A methionine sat in the middle of this site, on a helix, with the binder's side chains gathered around it. It belonged to our target, the competence protein TfoX from Hyphomicrobiales, or possibly one domain of it. The binder was a nanobody. Every structure and outcome here was computed rather than measured, and real binding may differ.

The target sequence was: MTDTIEDLPNLGPYIAKRLAEIGVRSADGLRAMGAVEAYARLKFQFGRGVTLNALWAMDAALSGIDWRHLTDERKHKLKMLLAARSSSS

The starting nanobody was: DVQLVESGGGLVQAGGSLGLSCAASGTSIRNAVMGWYRQAPGKQREMVATSVTPSITKYADSAKGRFTISRDNAKNTVYLQMNSLKPEDTAVYYCNYVRLGTLSREIDYWGQGTQVTVSS

Predicted complex (target, then binder):
Amino acid sequence: MTDTIEDLPNLGPYIAKRLAEIGVRSADGLRAMGAVEAYARLKFQFGRGVTLNALWAMDAALSGIDWRHLTDERKHKLKMLLAARSSSS
Amino acid sequence: DVQLVESGGGLVQAGGSLGLSCAASGTSIRNAVMGWYRQAPGKQREMVATSVTPSITKYADSAKGRFTISRDNAKNTVYLQMNSLKPEDTAVYYCNYVRLGTLSREIDYWGQGTQVTVSS
């Protein structure tokens, strides 16, 4: 049995469609990639249509919580991991 | 195993300065996001300063202009220089190590903390 992206909390059809376009079609696929990498790929592919709300939604979904409960500390950490990814070759 | 050991905490008068150190063992800090966080009694832990690379740093508004995070990769140590200290800076200060490992696994370690007390 394969869990779909839409079976995760916080993630609806719009995000699921965009994830499929970057090759992420299942919840297990998103778990393997992680929210930071998935966000970076979505942002690269789709530009201004992808905001940090997508990062929050994906991280919260993988953690099994409501995205509105992400702490400022967690959001900071995600942004710093994203910055670290961008600065490595 | 990774260990982070903070040192340099203590009692200091308002307006004074204090330097904290965090020595890491069991891994290199070179590829990690290093940070200083603090927690005062009855409050949530808050970010104070973060070093993504030696040249990419971020500070909480309460720390800007007073605190400086730095690293010495050769000594595997991260520092927090705290100047113009205020009583509201009183807290336990924690060192944090975080990076993504293989298979995007988040690797996140904390030190045990060092107490900083700023008297008026």
């Amino acid at each position: 049995m394969t869990d779909t992206i839409e079976d995760l909390p916080n993630l609806g059809p719009y995000i699921a469609k965009r994830l499929a376009e970057i090759g992420v079609r299942s919840a297990d696929g998103l778990r393997a990639m992680g929210a930071v990498e998935a966000y970076a790929r979505l942002k690269f592919q789709f530009g201004r249509g992808v905001t940090l709300n997508a990062l929050w939604a994906m991280d919260a979904a993988l953690s099994g919580i409501d995205w509105r409960h992400l702490t400022d500390e967690r959001k900071h950490k995600l942004k710093m991991l994203l910055a670290a990814r961008s600065s490595s070759s | 195993d990774v260990q982070l050991v903070e040192s340099g905490g203590g009692l200091v008068q308002a307006g004074g300065s204090l330097g904290l150190s965090c020595a890491a063992s069991g891994t290199s800090i070179r590829n990690a996001v290093m940070g200083w966080y603090r927690q005062a009694p009855g409050k949530q832990r808050e970010m104070v300063a973060t070093s993504v690379t030696p040249s990419i740093t971020k500070y909480a508004d309460s720390a800007k202009g007073r605190f400086t995070i730095s690293r010495d990769n050769a000594k595997n140590t991260v520092y927090l220089q705290m100047n113009s200290l205020k009583p509201e800076d009183t807290a336990v200060y924690y060192c944090n190590y975080v990076r993504l490992g293989t298979l995007s696994r988040e690797i996140d370690y904390w030190g045990q903390g060092t107490q900083v007390t700023v008297s008026s």

Numbering runs sequentially along each chain, with no antibody scheme. Our methionine was the target's Met80, and the binder's Val33 in CDR1 and Thr50, Val52 and Lys58 in CDR2 rested against it. The framework met the target's Glu73 and His76, while CDR3 covered its Val36 and Leu81 and formed salt bridges to its Arg74 and Lys77.

Round one made Val98Leu and Ser104Arg, both in CDR3. Honestly, in the prediction this mutant looked like a large improvement on the start. Leu98 kept valine's contacts with the target's Lys77 and Leu81, and the binder's Trp110 now reached Lys77 too. Position 104 traded a hydrogen bond to the backbone of the target's Met33 for packing against Met33 and Glu37, despite the like charge of nearby Arg41. Longer side chains may have filled the interface better, though neither mutation could be credited alone. Both were carried forward.

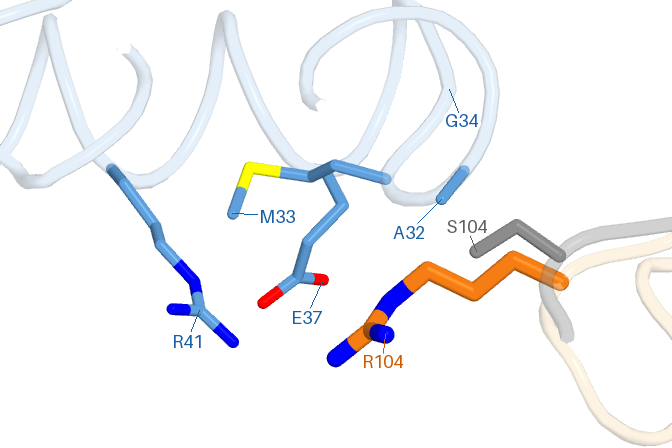
Ser104Arg beside the target's Met33, Glu37 and Arg41, with the old side chain gray, the new one orange and target residues blue. Each close-up shows one of several predicted models, with close polar atoms joined by dashes; the discussion ignores those that don't recur across predictions.

Round two weighed Leu100Phe and Asp108Gly, in CDR3, against the best design so far, and the computed outcome was strongly negative for binding. Leu100 had lain against the target's Val36 and Leu81, and Asp108 had formed the salt bridge to its Lys77. The variant could not be placed reliably. Glycine has no charge to offer a lysine, which was one plausible cause.

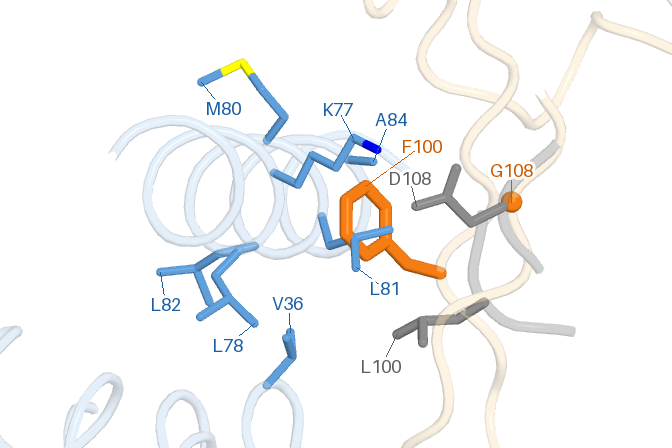
Leu100Phe and Asp108Gly, laid onto the earlier design's pose, near the target's Val36, Lys77 and Leu81.

In round three, swapping in Thr50Leu and Asp108Tyr was predicted to leave a much weaker binder, with no dependable arrangement on the target. Thr50 had touched the target's Met80 and hydrogen-bonded to its His76. Leucine lacks threonine's hydroxyl, and tyrosine lacks the charge that had paired with the target's Lys77, so either loss could have mattered.

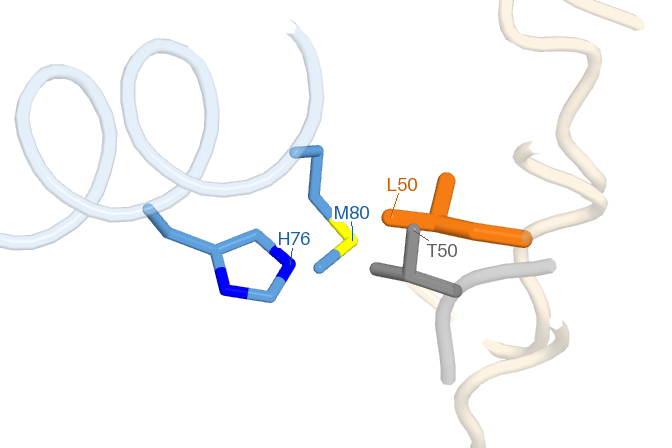
Thr50Leu with the target's His76 and Met80.

In round four, adding Leu98Phe was expected to make binding much weaker. The ring still met the target's Lys77 and Leu81, but the binder shifted. Its Leu100 came away from the target's Val36, its Glu106 from Leu81, and its Trp110 from Lys77. I would infer that a rigid ring was too bulky here and pushed its neighbours out of place.

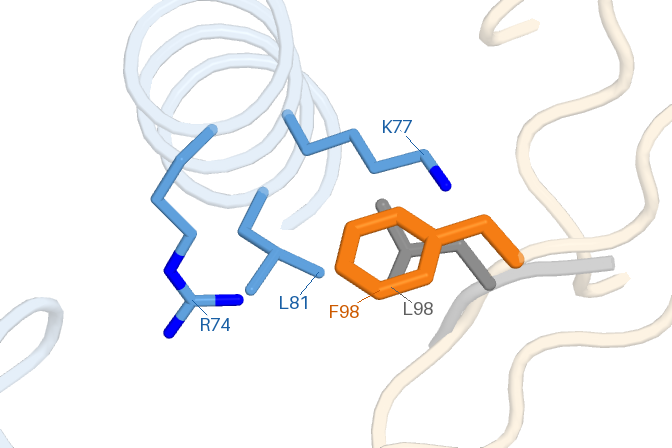
Leu98Phe among the target's Arg74, Lys77 and Leu81.

Round five's binder, with Thr50Phe and Leu98Met, was a far weaker predicted hit than the best design so far. Phe50 stayed against the target's Met80 but gave up the hydrogen bond to His76. Met98 kept leucine's partners, yet the binder's Trp110 lost touch with the target's Glu73 and Lys77. The missing hydroxyl, the added ring or the altered shape at 98 might each have contributed.

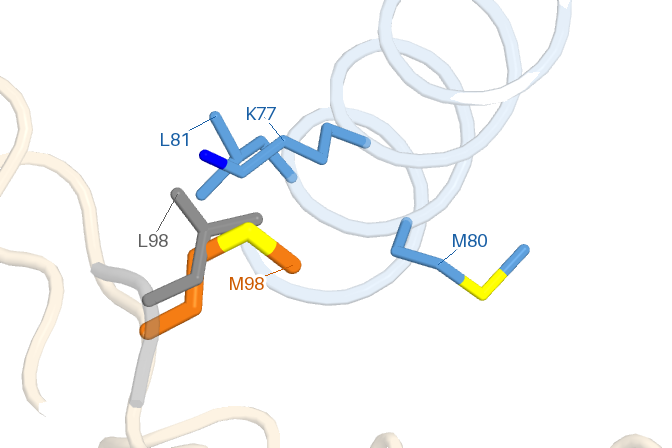
Leu98Met with the target's Lys77, Met80 and Leu81.

In round six, Ile56Leu and Leu100Phe left the modelled hold on the target about as it was. Position 56, in CDR2, only grazed the target's Ser87 before, and Ala83 and Ser87 afterwards. Phe100 covered the target's Val36 and Leu81 just as leucine had. That hydrophobic patch seemed to accept either residue, which pointed to Asp108Gly as the trouble in round two. Neither mutation was kept.

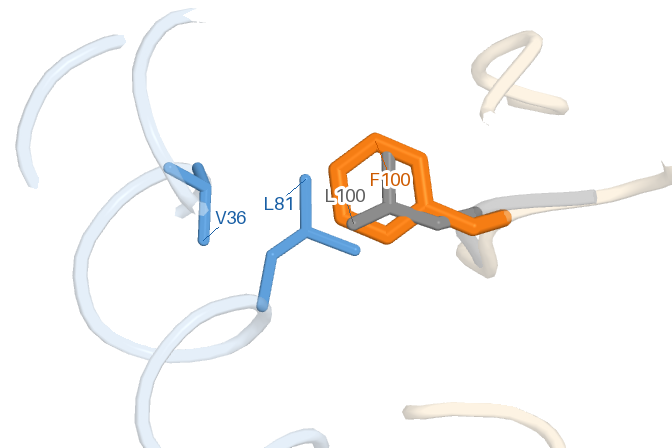
Leu100Phe beside the target's Val36 and Leu81.

Round seven tried Asn96Tyr in CDR3. Frankly, the modelled mutant looked like a big step backward. Asn96 had only brushed the target's Lys77, and the variant gave no trustworthy complex, so the contacts did not explain this. Perhaps there was no room for a ring at the base of the loop.

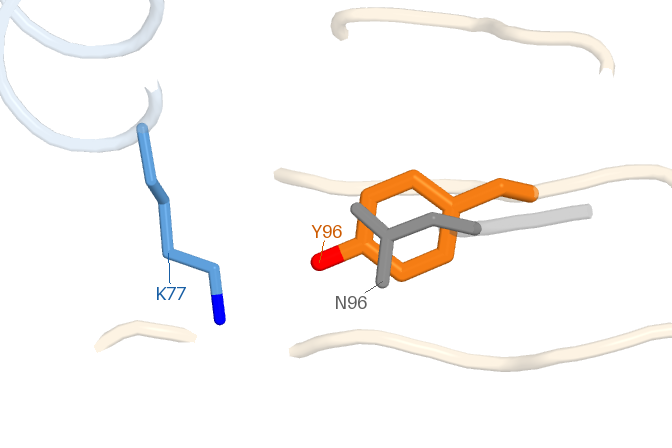
Asn96Tyr near the target's Lys77.

Round eight compared Asp108Ala with the best design so far, and the computed result was sharply negative for binding. Alanine removed the carboxylate that had paired with the target's Lys77, and the binder no longer settled into a credible position. Because this mutation came alone, it was the cleanest evidence that Asp108 mattered, most likely through that salt bridge.

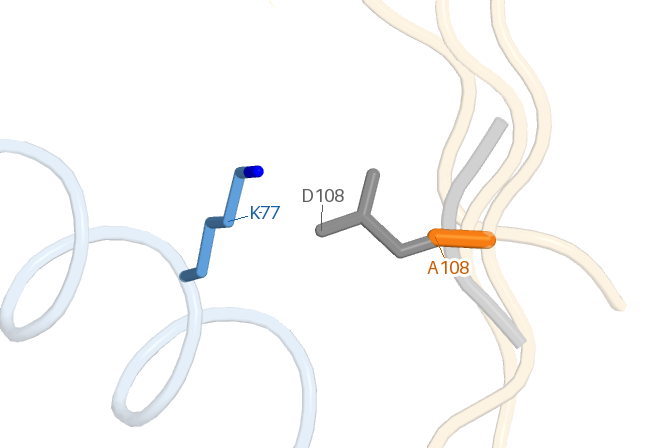
Asp108Ala opposite the target's Lys77.

In round nine, putting in Leu100Met and Asp108Leu was predicted to leave a far weaker binder, whose placement was too uncertain to read. Methionine might have suited the target's Val36 and Leu81, where leucine had been. But leucine at 108, although close to aspartate in shape, could not answer the charge of the target's Lys77, making it the likelier cause.

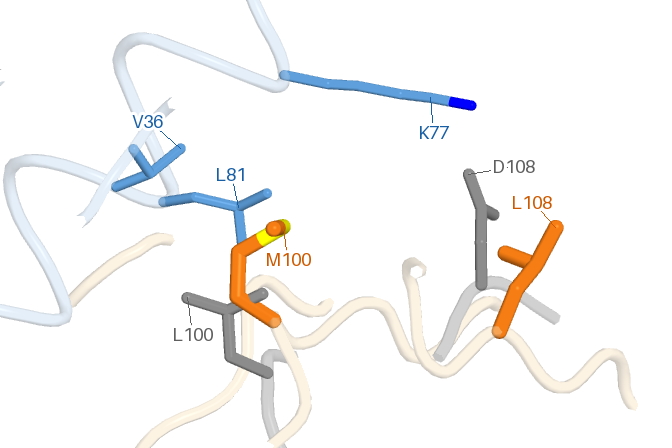
Leu100Met and Asp108Leu with the target's Val36, Lys77 and Leu81.

In round ten, adding Leu100Glu and Asp108Gln was expected to weaken binding greatly. No reliable complex emerged. Glutamate brought a charge to the position facing the target's hydrophobic Val36 and Leu81, while glutamine removed the charge facing its Lys77. Both looked chemically mismatched, and their effects could not be separated.

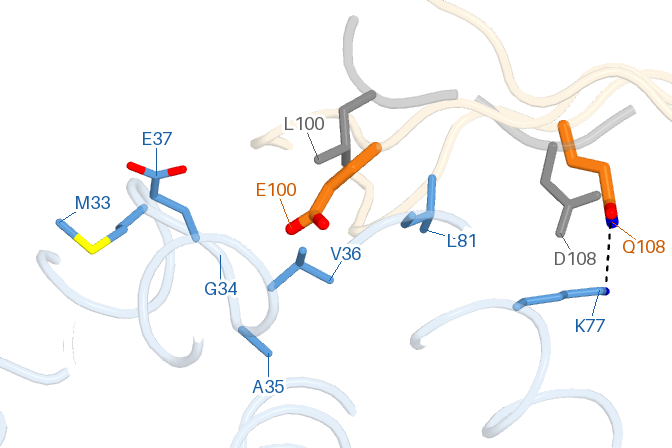
Leu100Glu and Asp108Gln with the target's Val36, Glu37, Lys77 and Leu81.

Round eleven's binder, with Arg104Lys and Glu106Leu in CDR3, was predicted to be a hit comparable to the best design so far. Lys104 lay against the target's Met33 and Gly34, no longer touching Glu37 or crowding Arg41. Leu106 lost the salt bridge to the target's Arg74 but stayed on Leu81, and the binder's Trp110 slipped off the target's Lys77. This salt bridge therefore seemed dispensable, unless the lysine had offset its loss. The pair was not carried forward.

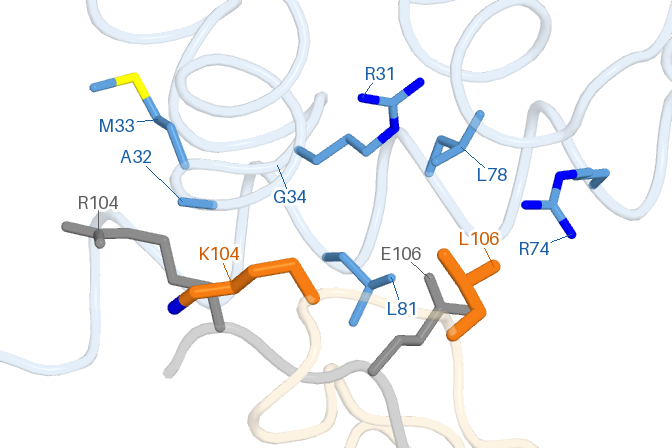
Arg104Lys and Glu106Leu with the target's Met33, Gly34, Arg74 and Leu81.

In round twelve, Val52Thr and Arg104Ser left the predicted hold much looser, with no convincing placement. Val52 had nestled against the target's Met80, Ala83 and Ala84, a nonpolar surface that may not welcome threonine's hydroxyl. Returning to serine at 104 also removed the long side chain that had lain along the target's Met33 and Glu37. Either change could have been responsible.

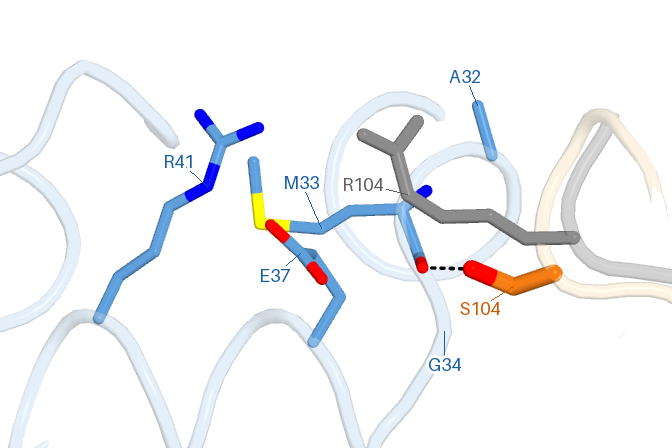
Arg104Ser near the target's Met33, Glu37 and Arg41.

Round thirteen tried Lys58Tyr in CDR2. Honestly, the computed mutant looked like a wash. Tyrosine leaned on the target's Met80 as lysine had, while the binder's Val52 lost its contact with that methionine. Presumably a ring and lysine's carbon chain provided similarly useful surfaces. Lys58 stayed.

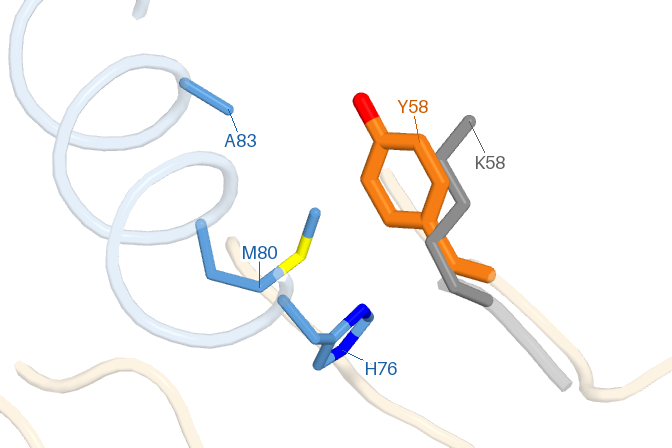
Lys58Tyr with the target's His76, Met80 and Ala83.

Round fourteen set Leu98Arg and Leu100Phe against the best design so far, and the calculation came out heavily negative for binding. The new contacts could not be assigned with confidence. Since Phe100 had been tolerated in round six, suspicion fell on arginine, which put a positive charge where leucine had fitted against the target's positive Lys77 and nonpolar Leu81.

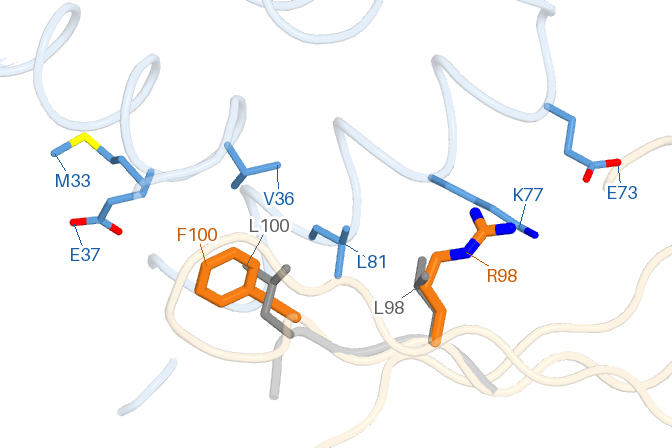
Leu98Arg and Leu100Phe, laid onto the earlier design's pose, near the target's Val36, Lys77 and Leu81.

In round fifteen, swapping in Arg104Tyr was predicted to give a stronger binder. Tyrosine preserved the packing against the target's Met33 and Glu37, and where arginine had brought a like charge close to the target's Arg41, it made a hydrogen bond. Replacing repulsion with a favorable polar contact probably explained the gain, even though the binder's Val52 drew away from the target's Met80. Tyr104 was carried forward alongside Leu98.

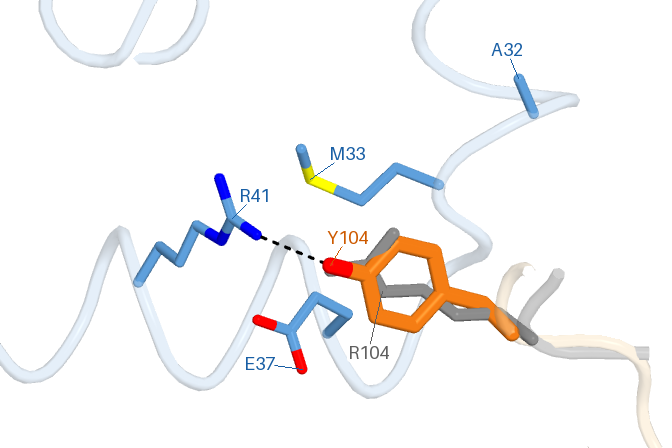
Arg104Tyr beside the target's Met33, Glu37 and Arg41.

In round sixteen, adding Val33Leu in CDR1 to that updated design was expected to make binding much weaker. Valine had sat against the target's Met80, and with leucine the binder found no well-defined position. Both residues are hydrophobic, so the cause was more likely leucine's extra length or different branching in a tight space.

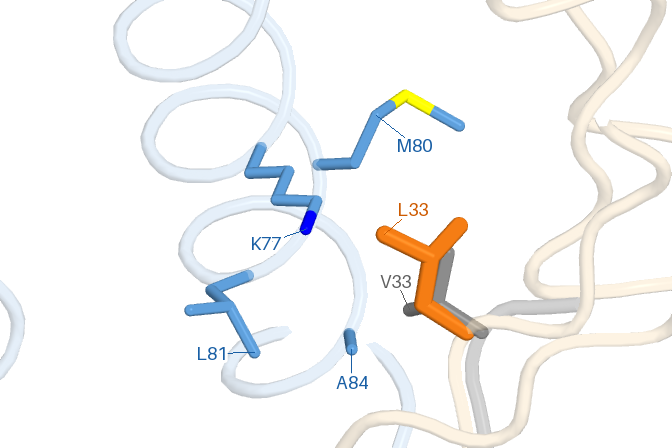
Val33Leu with the target's Lys77, Met80, Leu81 and Ala84.

Round seventeen's binder, with Tyr104Glu, was a weaker predicted hit than the best design so far. You might have expected a salt bridge to the target's Arg41, but none appeared. Glutamate kept only the contact with Met33, losing the target's Glu37 and the hydrogen bond to Arg41, although the binder's Val52 regained Met80. An acid may have been uncomfortable so near Glu37. Tyr104 stayed.

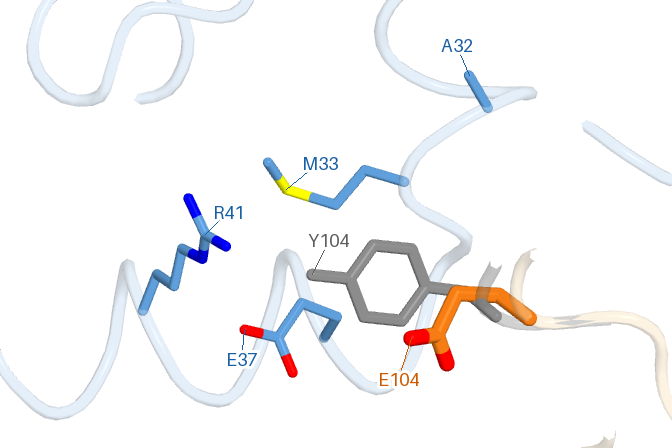
Tyr104Glu beside the target's Met33, Glu37 and Arg41.

In round eighteen, Val33Ile and Leu100Gly left the modelled hold far looser than that of the best design so far. Ile33 reached beyond the target's Met80 to Leu81 and Ala84, while the binder's Val52 picked up Met80 and its Tyr104 picked up Ala32. Gly100, however, lost the target's Val36 and scarcely reached Leu81. Uncovering that patch and loosening the loop may have outweighed the new contacts, though after round sixteen, extra bulk at binder position 33 was also suspect.

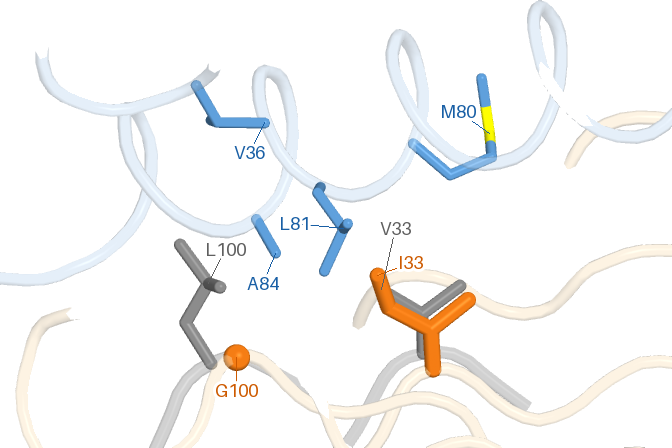
Val33Ile and Leu100Gly with the target's Val36, Met80, Leu81 and Ala84.

The best design overall was therefore the one from round fifteen, which differed from the start by Val98Leu and Ser104Tyr. It was predicted to bind far better than the starting nanobody, and its interface was modelled with confidence.

Its sequence was: DVQLVESGGGLVQAGGSLGLSCAASGTSIRNAVMGWYRQAPGKQREMVATSVTPSITKYADSAKGRFTISRDNAKNTVYLQMNSLKPEDTAVYYCNYLRLGTLYREIDYWGQGTQVTVSS

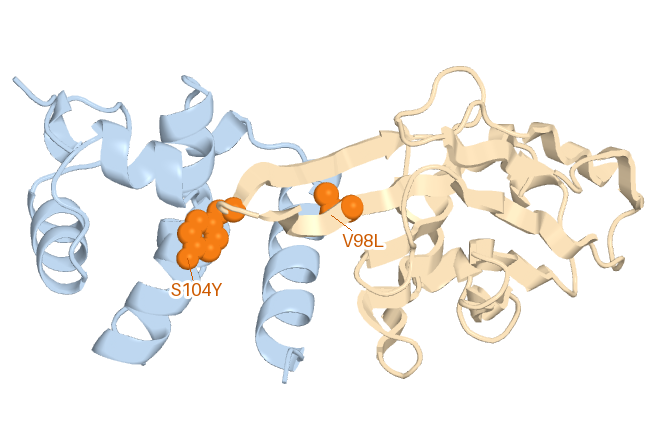
The whole final complex, with the target pale blue, the binder pale orange and the side chains from Val98Leu and Ser104Tyr as orange spheres.

So what did this target want from a binder? In CDR3, the predictions favored aspartate at 108 to pair with the target's Lys77, and leucine at 98 to fit against Lys77 and Leu81. They favored a substantial hydrophobic residue at 100, leucine or phenylalanine, over the target's Val36 and Leu81, and tyrosine at 104 to lie along its Met33 and Glu37 and hydrogen-bond to Arg41.

Around the target's Met80, they favored keeping the binder's compact Val33, Thr50 and Val52, although the last two were only ever changed alongside other mutations. Binder position 58 accepted lysine or tyrosine, and 56 and 106 also appeared tolerant. The framework contacts with the target's Glu73 and His76 were never directly tested.

What the predictions argued against in the binder was losing the charge at 108, adding bulk at 33 or 96, and putting a ring at 98 or an acid at 104. Less directly, from paired mutations, they also warned against a charge at 98 or 100, and against stripping away the side chain at 100.